User: How does this 88-residue minibinder sit on its target, a phage portal protein from Bacillaceae?

Target: MLRIELLNEKGEKVVYEQDFVSGRKVREALALQDEMDKNENLSEAERLDKMVTFVASVFSDKKVTMDSIYDGTDSRKLMRTIVGIMDIIMGNEEEGLKEVALKAQG

Starting design: NSKDLGKIAVYLFQFFQTPKYKELKAEYLKLILLAKSEEEKEKIRKKYSKEMKKALKDKFPDIDDEDFLNRMLATVMAVLQDKIELLQ

Here is the predicted structure of the unmutated complex.
Amino acid sequence: MLRIELLNEKGEKVVYEQDFVSGRKVREALALQDEMDKNENLSEAERLDKMVTFVASVFSDKKVTMDSIYDGTDSRKLMRTIVGIMDIIMGNEEEGLKEVALKAQG
Amino acid sequence: NSKDLGKIAVYLFQFFQTPKYKELKAEYLKLILLAKSEEEKEKIRKKYSKEMKKALKDKFPDIDDEDFLNRMLATVMAVLQDKIELLQ
């Protein structure tokens, strides 16, 4: 499940969740990696912008944007937030883990 | 603003595509969720932090900056901890 928690302009926490990730997004992620690997002239800020823009594009809710992620994510959590979403996009499925977690509670 | 945020993100994106990462993630998450005590969880966490760091070094053998590797590792383990908390 994709999930991102953002602080909006009013200081309110808004959670965006999404079960579906299009296979097209996997292809786009690979293409982005290829582009960044081949372009040695990208600055660190440019690389981060491309990653955050891509992450935002995976969410169907149009309120999730590069700007809303940058403005709404605690600076200490930005990296783990972006990287965590990329992990899910790459098909690192959590299949069966919900069943394991339920049994562990019992 | 931490230096190298973009570089860390790009490297971890590559690492997440490796079979070794996928294997370690699946094993780690399952074992942590089944662990019956915090002492058992800590033993598992310590073992898999070592395995994960070795996997990072194997994927990126040219990285000799130990601080950078530890930041990559810390990020991976934080991502996995967030997943554990969502499942519990």

Model: Binder helix 1 lies against target M36, M79, V83, M86 and M90. Helix 2 reaches target D87 and L97, and helix 4 covers target R80 to G84. Structures and binding outcomes here all come from computation, not measurement. Each mutant is compared with the parent, the best design so far.

User: Binder loop residue D4 lies near target E44. In helix 1, V10 touches target M36, and F13 target A29, Q33, M86 and M90. What do D4H, V10Q and F13L do to binding?

Model: Predicted binding becomes stronger, making this the parent. Q10 adds hydrogen bonds to target D37 and R47, L13 nestles among target M51, M86 and M90, and H4 removes a likely repulsion. Any of these could contribute.

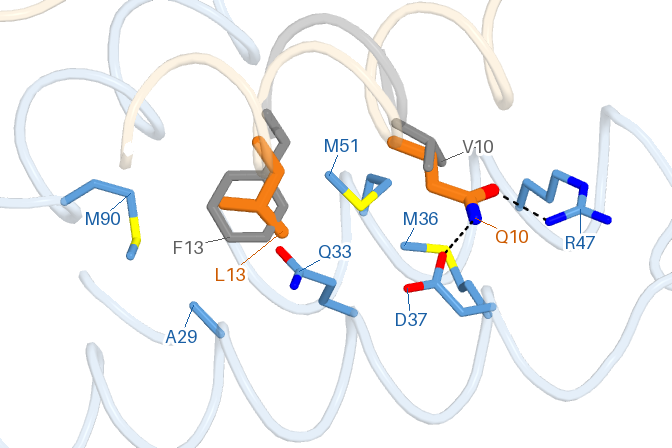
F13L and V10Q near target M36, D37, R47 and M51, with old side chains gray, new ones orange and target residues blue. These views use one predicted model apiece and draw its polar contacts as dashes; the description keeps to bonds found in a majority of the models.

User: H4 grazes target E44, and K22 in helix 2 touches target N92. True or false: H4N with K22M strengthens binding.

Model: False; predicted binding is essentially unchanged, so the parent stays. M22 has no steady partner, suggesting that contact is dispensable.

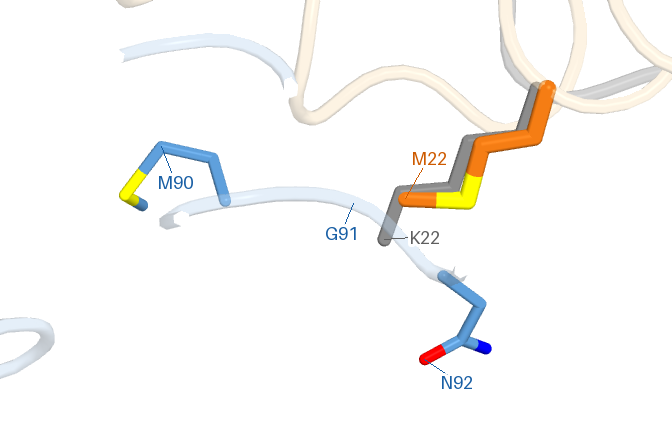
K22M near target M90 and N92.

User: Q14 in helix 1 and Y21 in helix 2 hydrogen-bond to target D37 and D87 respectively. V79 in helix 4 meets target R80, V83 and G84. Good or bad: Q14L, Y21L and V79L?

Model: Bad for predicted binding. L79 keeps the same neighbours, but both hydrogen bonds vanish. Leucine probably suits these target carboxylates poorly, though extra bulk at 79 may also matter.

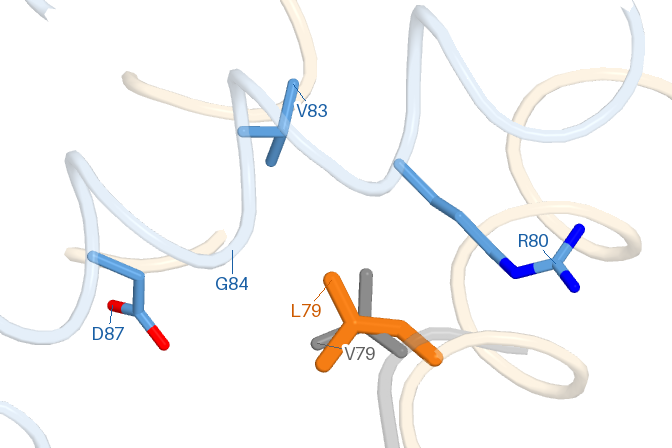
V79L near target R80, V83 and G84.

User: L13 sits among the target methionines, L33 in helix 2 touches target L97 and A101, and terminal Q88 brushes target Q105. Does the L13H, L33F, Q88L mutant enhance binding?

Model: No, it greatly reduces predicted binding. H13 leaves target M51 and bonds to the target A29 backbone, F33 shifts toward target V100 and A104, and L88 has no steady contact. A polar ring among methionines is a plausible cause.

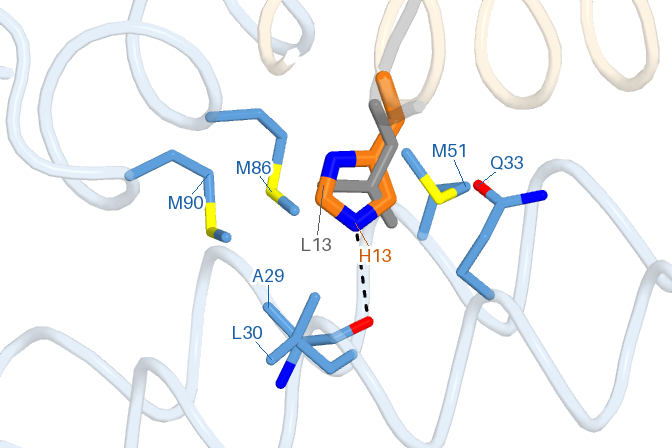
L13H near target A29, M51, M86 and M90.

User: I8 in helix 1 grazes target M79. In helix 4, D82 pairs with target R80, and K83 with target D87 and E94. Is the I8R, D82Q, K83I mutant affinity-enhancing, reducing or neutral?

Model: Affinity-reducing, as modelled. The new residues rest on target M79, R80 and I88 respectively, but the salt bridges are gone. That loss, or placing a charge against methionine, may be responsible.

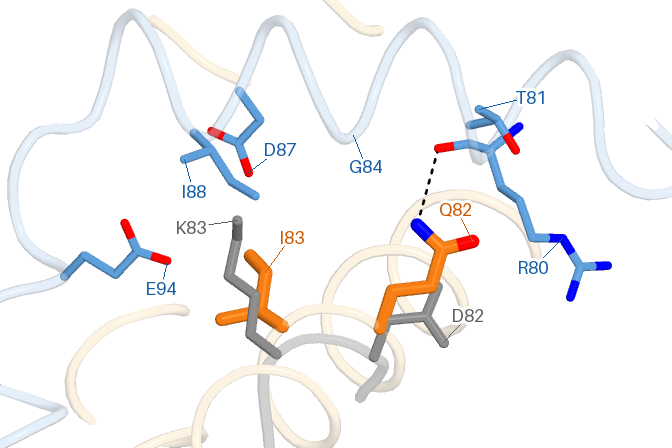
K83I and D82Q near target R80, D87, I88 and E94.

User: H4 skims target E44, Y21 bonds to target D87, and V79 lies over target V83 and G84. Do H4T, Y21R and V79G impair binding?

Model: Yes, predicted binding is severely impaired. R21 forms a salt bridge with target D87, but binder K83 loses its own, and G79 hardly reaches the target. Glycine may also destabilise helix 4.

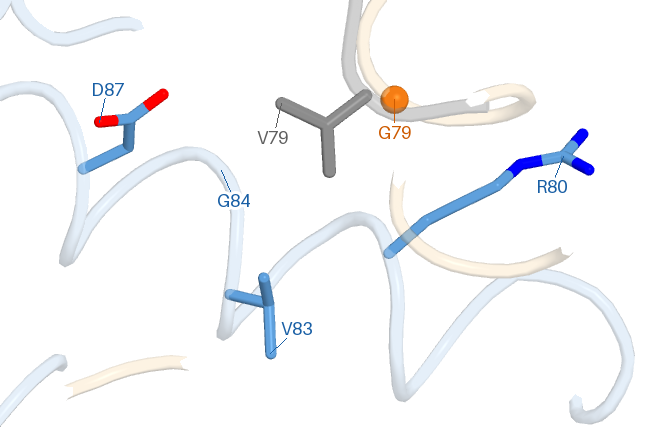
V79G near target R80, V83 and G84.

User: In helix 1, Q10 bonds to target D37 and R47, and L12 touches target V83. What consequence do Q10M and L12P have?

Model: Predicted binding becomes far weaker. M10 keeps its packing but loses both hydrogen bonds, and P12 scarcely meets target V83. Proline, lacking a backbone NH, probably disrupts the helix.

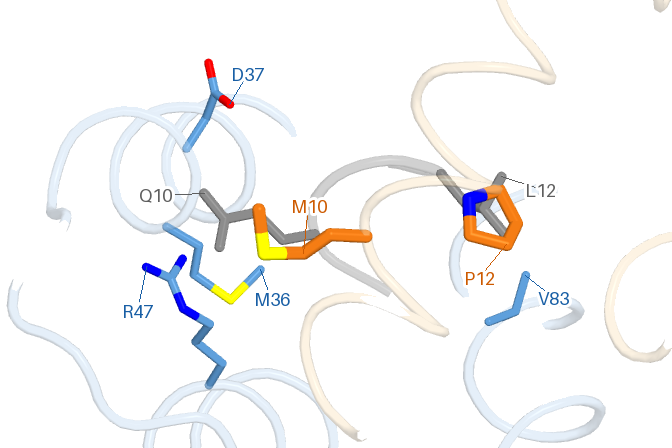
Q10M and L12P near target D37, R47 and V83.

User: Q14 bonds to target D37, and T75 in helix 4 touches target V83. True or false: Q14K with T75I strengthens binding.

Model: True, predicted binding improves, and both carry forward. K14 forms a salt bridge with target D37, while I75 spans target M79 and V83. Charge pairing and wider hydrophobic coverage could each help.

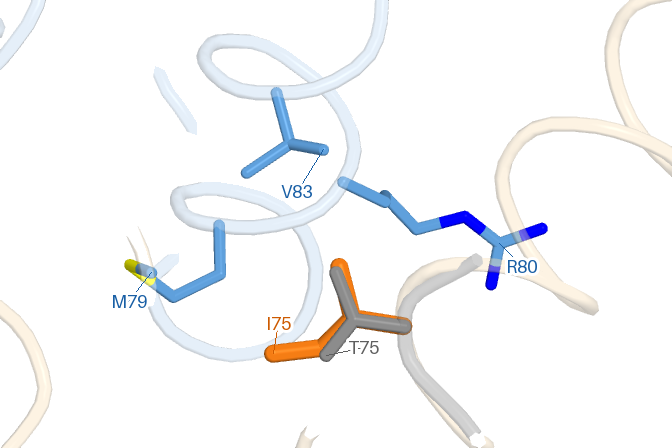
T75I near target M79 and V83.

User: V79 contacts target R80, V83 and G84, and D82 pairs with target R80. Good or bad: V79L with D82L?

Model: Bad, by prediction. L79 shifts to target G84 and D87, and L82 gives up the salt bridge. Binder A78 also loses target R80, so leucine at 79 may be too bulky for close helix packing.

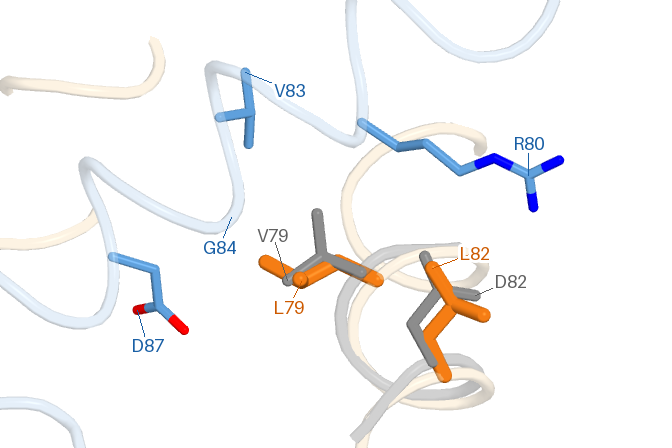
V79L and D82L near target R80, G84 and D87.

User: K7 in helix 1 touches target E44 and R47, L12 touches target V83, and K25 in helix 2 bridges target D87 and E94. Do K7N, L12F and K25N enhance binding?

Model: No, predicted binding is about the same. N7 makes only glancing contacts, F12 keeps target V83, and N25 retains just a bond to the target N92 backbone. New packing by binder L13 and F16 may offset the losses.

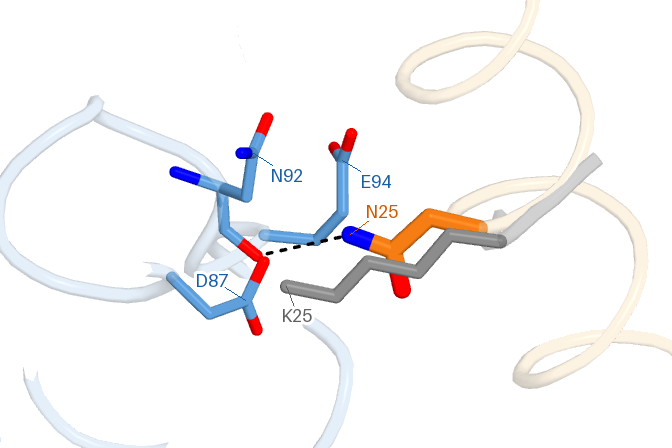
K25N near target D87, N92 and E94.

User: Y21 bonds to target D87, while V79 and D82 both meet target R80. How would you categorise Y21H, V79M and D82E?

Model: Strongly affinity-reducing in the prediction. H21 loses steady contact, M79 loses target G84, and E82 makes no salt bridge despite keeping the charge. Side-chain length and shape probably matter in this patch.

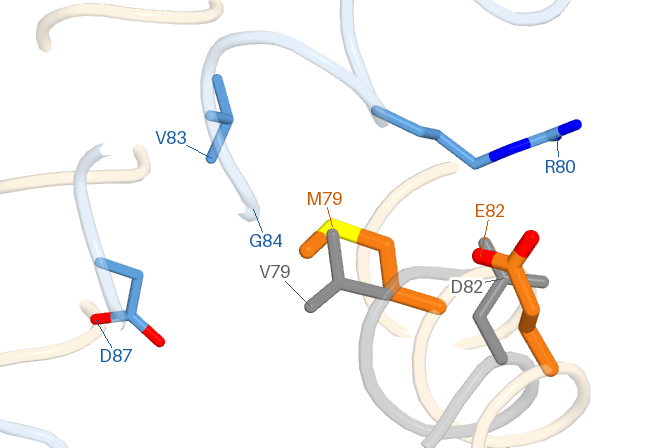
V79M and D82E near target R80, V83 and G84.

User: Q10 bonds to target D37 and R47, K25 pairs with target D87 and E94, and D82 with target R80. Do Q10D, K25R and D82W impair binding?

Model: No; predicted binding is left intact. D10 pairs with target R47 but sits near negative D37, R25 keeps target D87, and W82 lies across target R80, T81 and G84. Packing may substitute for the salt bridge at 82.

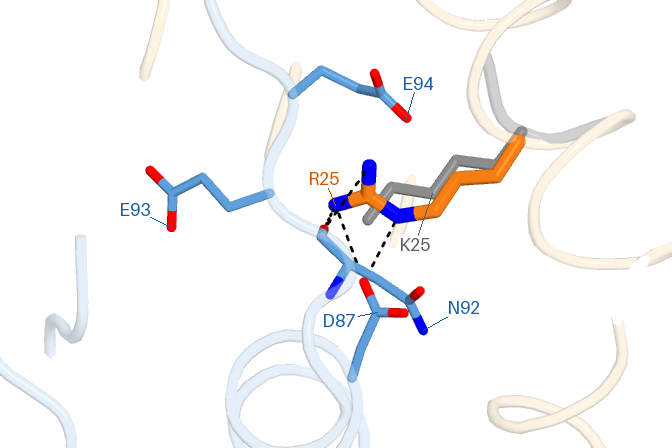
K25R near target D87, N92 and E94.

User: H4 brushes target E44, and K7 rests against target E44 and R47. What follows from H4D with K7R?

Model: No appreciable change in computed binding. R7 gains a salt bridge to target E44, but both new residues sit near like charges, so the effects may cancel.

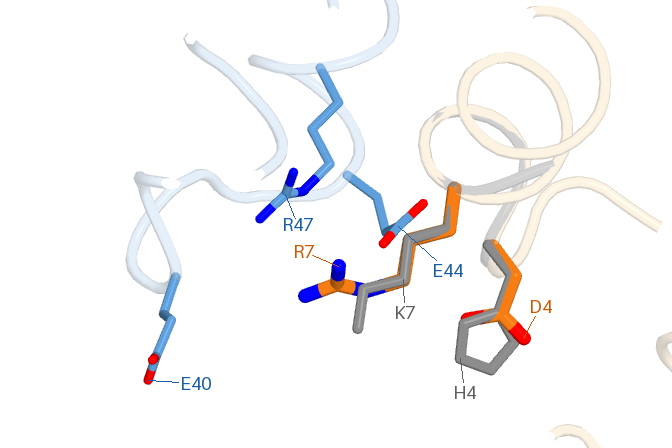
K7R and H4D near target E44 and R47.

User: L13 contacts target M51, M86 and M90, and L87 in helix 4 touches target L97. True or false: L13Y with L87M strengthens binding.

Model: False; predicted binding gets much weaker. M87 adds target E94, while Y13 loses target M51 and bonds to the target backbone at A29 and L30. As with histidine, a polar ring seems a poor replacement for leucine.

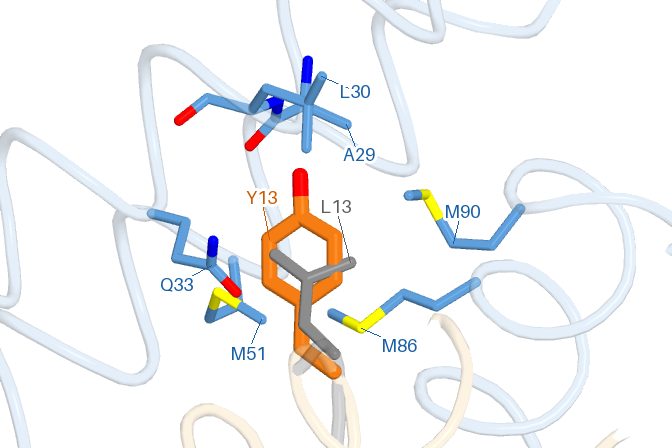
L13Y near target A29, L30 and M51.

User: L5 in helix 1 touches target E44 and M79. In helix 4, D67 has no steady contact, and V79 meets target R80, V83 and G84. Good or bad: L5D, D67K and V79A?

Model: Good for predicted binding, and this becomes the parent. D5 keeps the same contacts and K67 still has none. A79 touches only lightly, yet binder A78 gains a backbone hydrogen bond with target R80. Alanine may let the helices settle together, though the contacts don't clearly explain the gain.

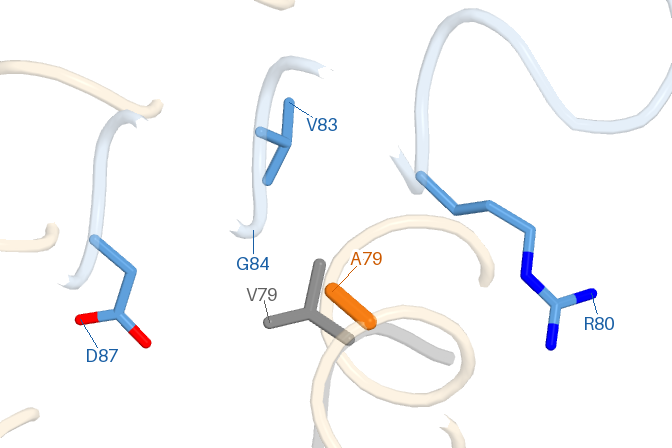
V79A near target R80, V83 and G84.

User: In helix 1, G6 bonds through its backbone to target E44, and A9 touches target M51. L33 meets target L97, V100 and A101. Do G6E, A9E and L33Y enhance binding?

Model: No, predicted binding falls sharply. The mutant cannot be placed reliably, so its contacts are unknown. Glutamates replacing such small residues might crowd the interface and repel target E44.

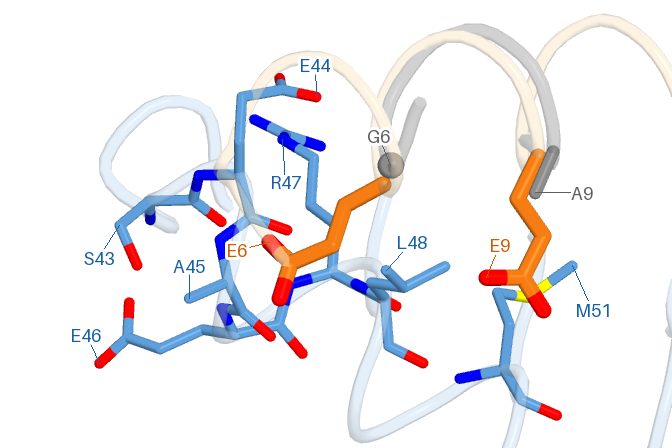
A9E and G6E, overlaid on the parent's pose, near target E44 and M51.

User: K7 touches target E44 and R47, F16 in helix 1 covers target V83, M86 and D87, and Y28 in helix 2 has no steady partner. Which category fits K7R, F16L and Y28F?

Model: Affinity-neutral, as modelled. R7 pairs with target E40, L16 keeps target M86 and D87, and F28 stays unengaged. Leucine apparently supplies enough packing at 16.

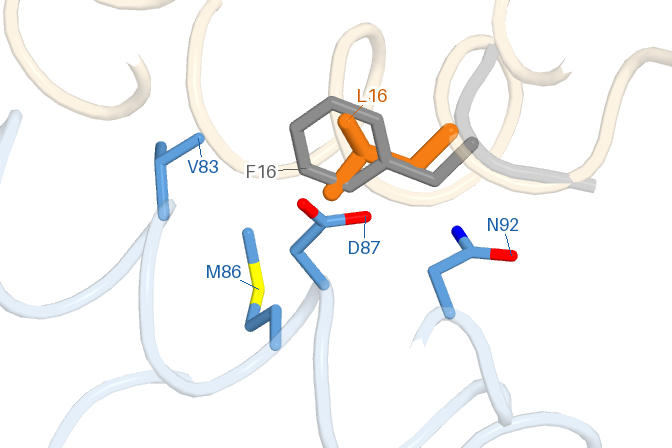
F16L near target V83, M86 and D87.

User: H4 grazes target E44, and K83 pairs with target E94. Do H4S and K83S impair binding?

Model: No; predicted binding holds level. S4 still grazes the target, while S83 loses the salt bridge, which therefore seems optional in this parent.

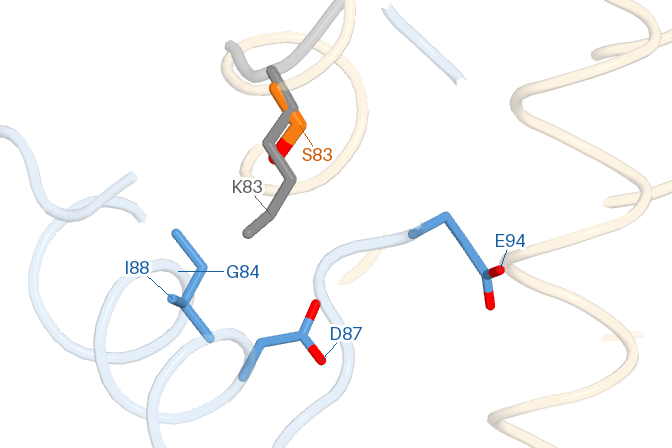
K83S near target D87 and E94.

User: H4 skims target E44, K22 brushes target M90 and N92, and L86 in helix 4 touches target R3. What effect do H4D, K22S and L86E have?

Model: Essentially none on predicted binding. S22 hydrogen-bonds to target N92, E86 stays against target R3, and D4 lies near negative target E44. Small gains and losses probably balance.

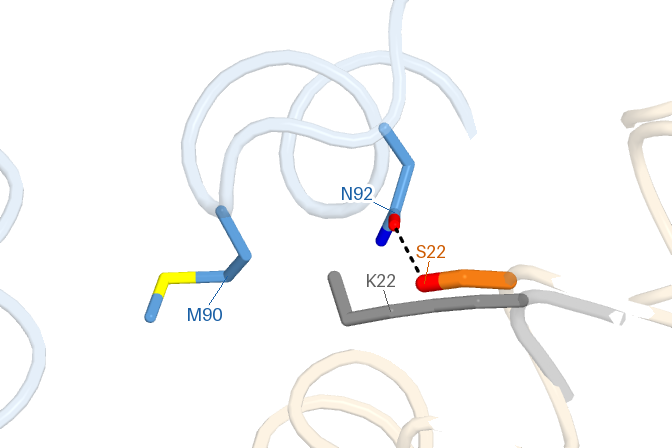
K22S near target M90 and N92.

User: Which design comes out best, and what does this target want?

Model: The best carries D4H, L5D, V10Q, F13L, Q14K, D67K, T75I and V79A, and is predicted to bind far better than the start.

Final design: NSKHDGKIAQYLLKFFQTPKYKELKAEYLKLILLAKSEEEKEKIRKKYSKEMKKALKDKFPDIDDEKFLNRMLAIVMAALQDKIELLQ

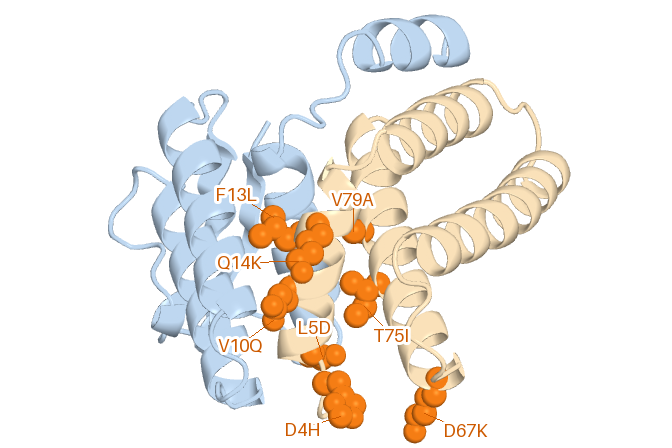
The final complex, with the target pale blue, the binder pale orange and changed side chains as orange spheres.

Because mutations come in groups, individual preferences are inferences. The predictions favor a hydrophobic centre, with binder A9 and L13 against target M51, L13 also reaching target M86 and M90, and binder L12, F16 and I75 around target V83. They favor polar partners around it: binder Q10 for target D37 and R47, K14 for target D37, and Y21 for target D87.

At binder position 79 they favor alanine, with valine workable, while mutants bearing glycine, leucine or methionine all fare worse. Binder positions 4, 7, 22 and 25 tolerate change. The predictions argue against polar rings at 13, replacing Y21, proline in helix 1, and probably large acidic side chains at 6 and 9.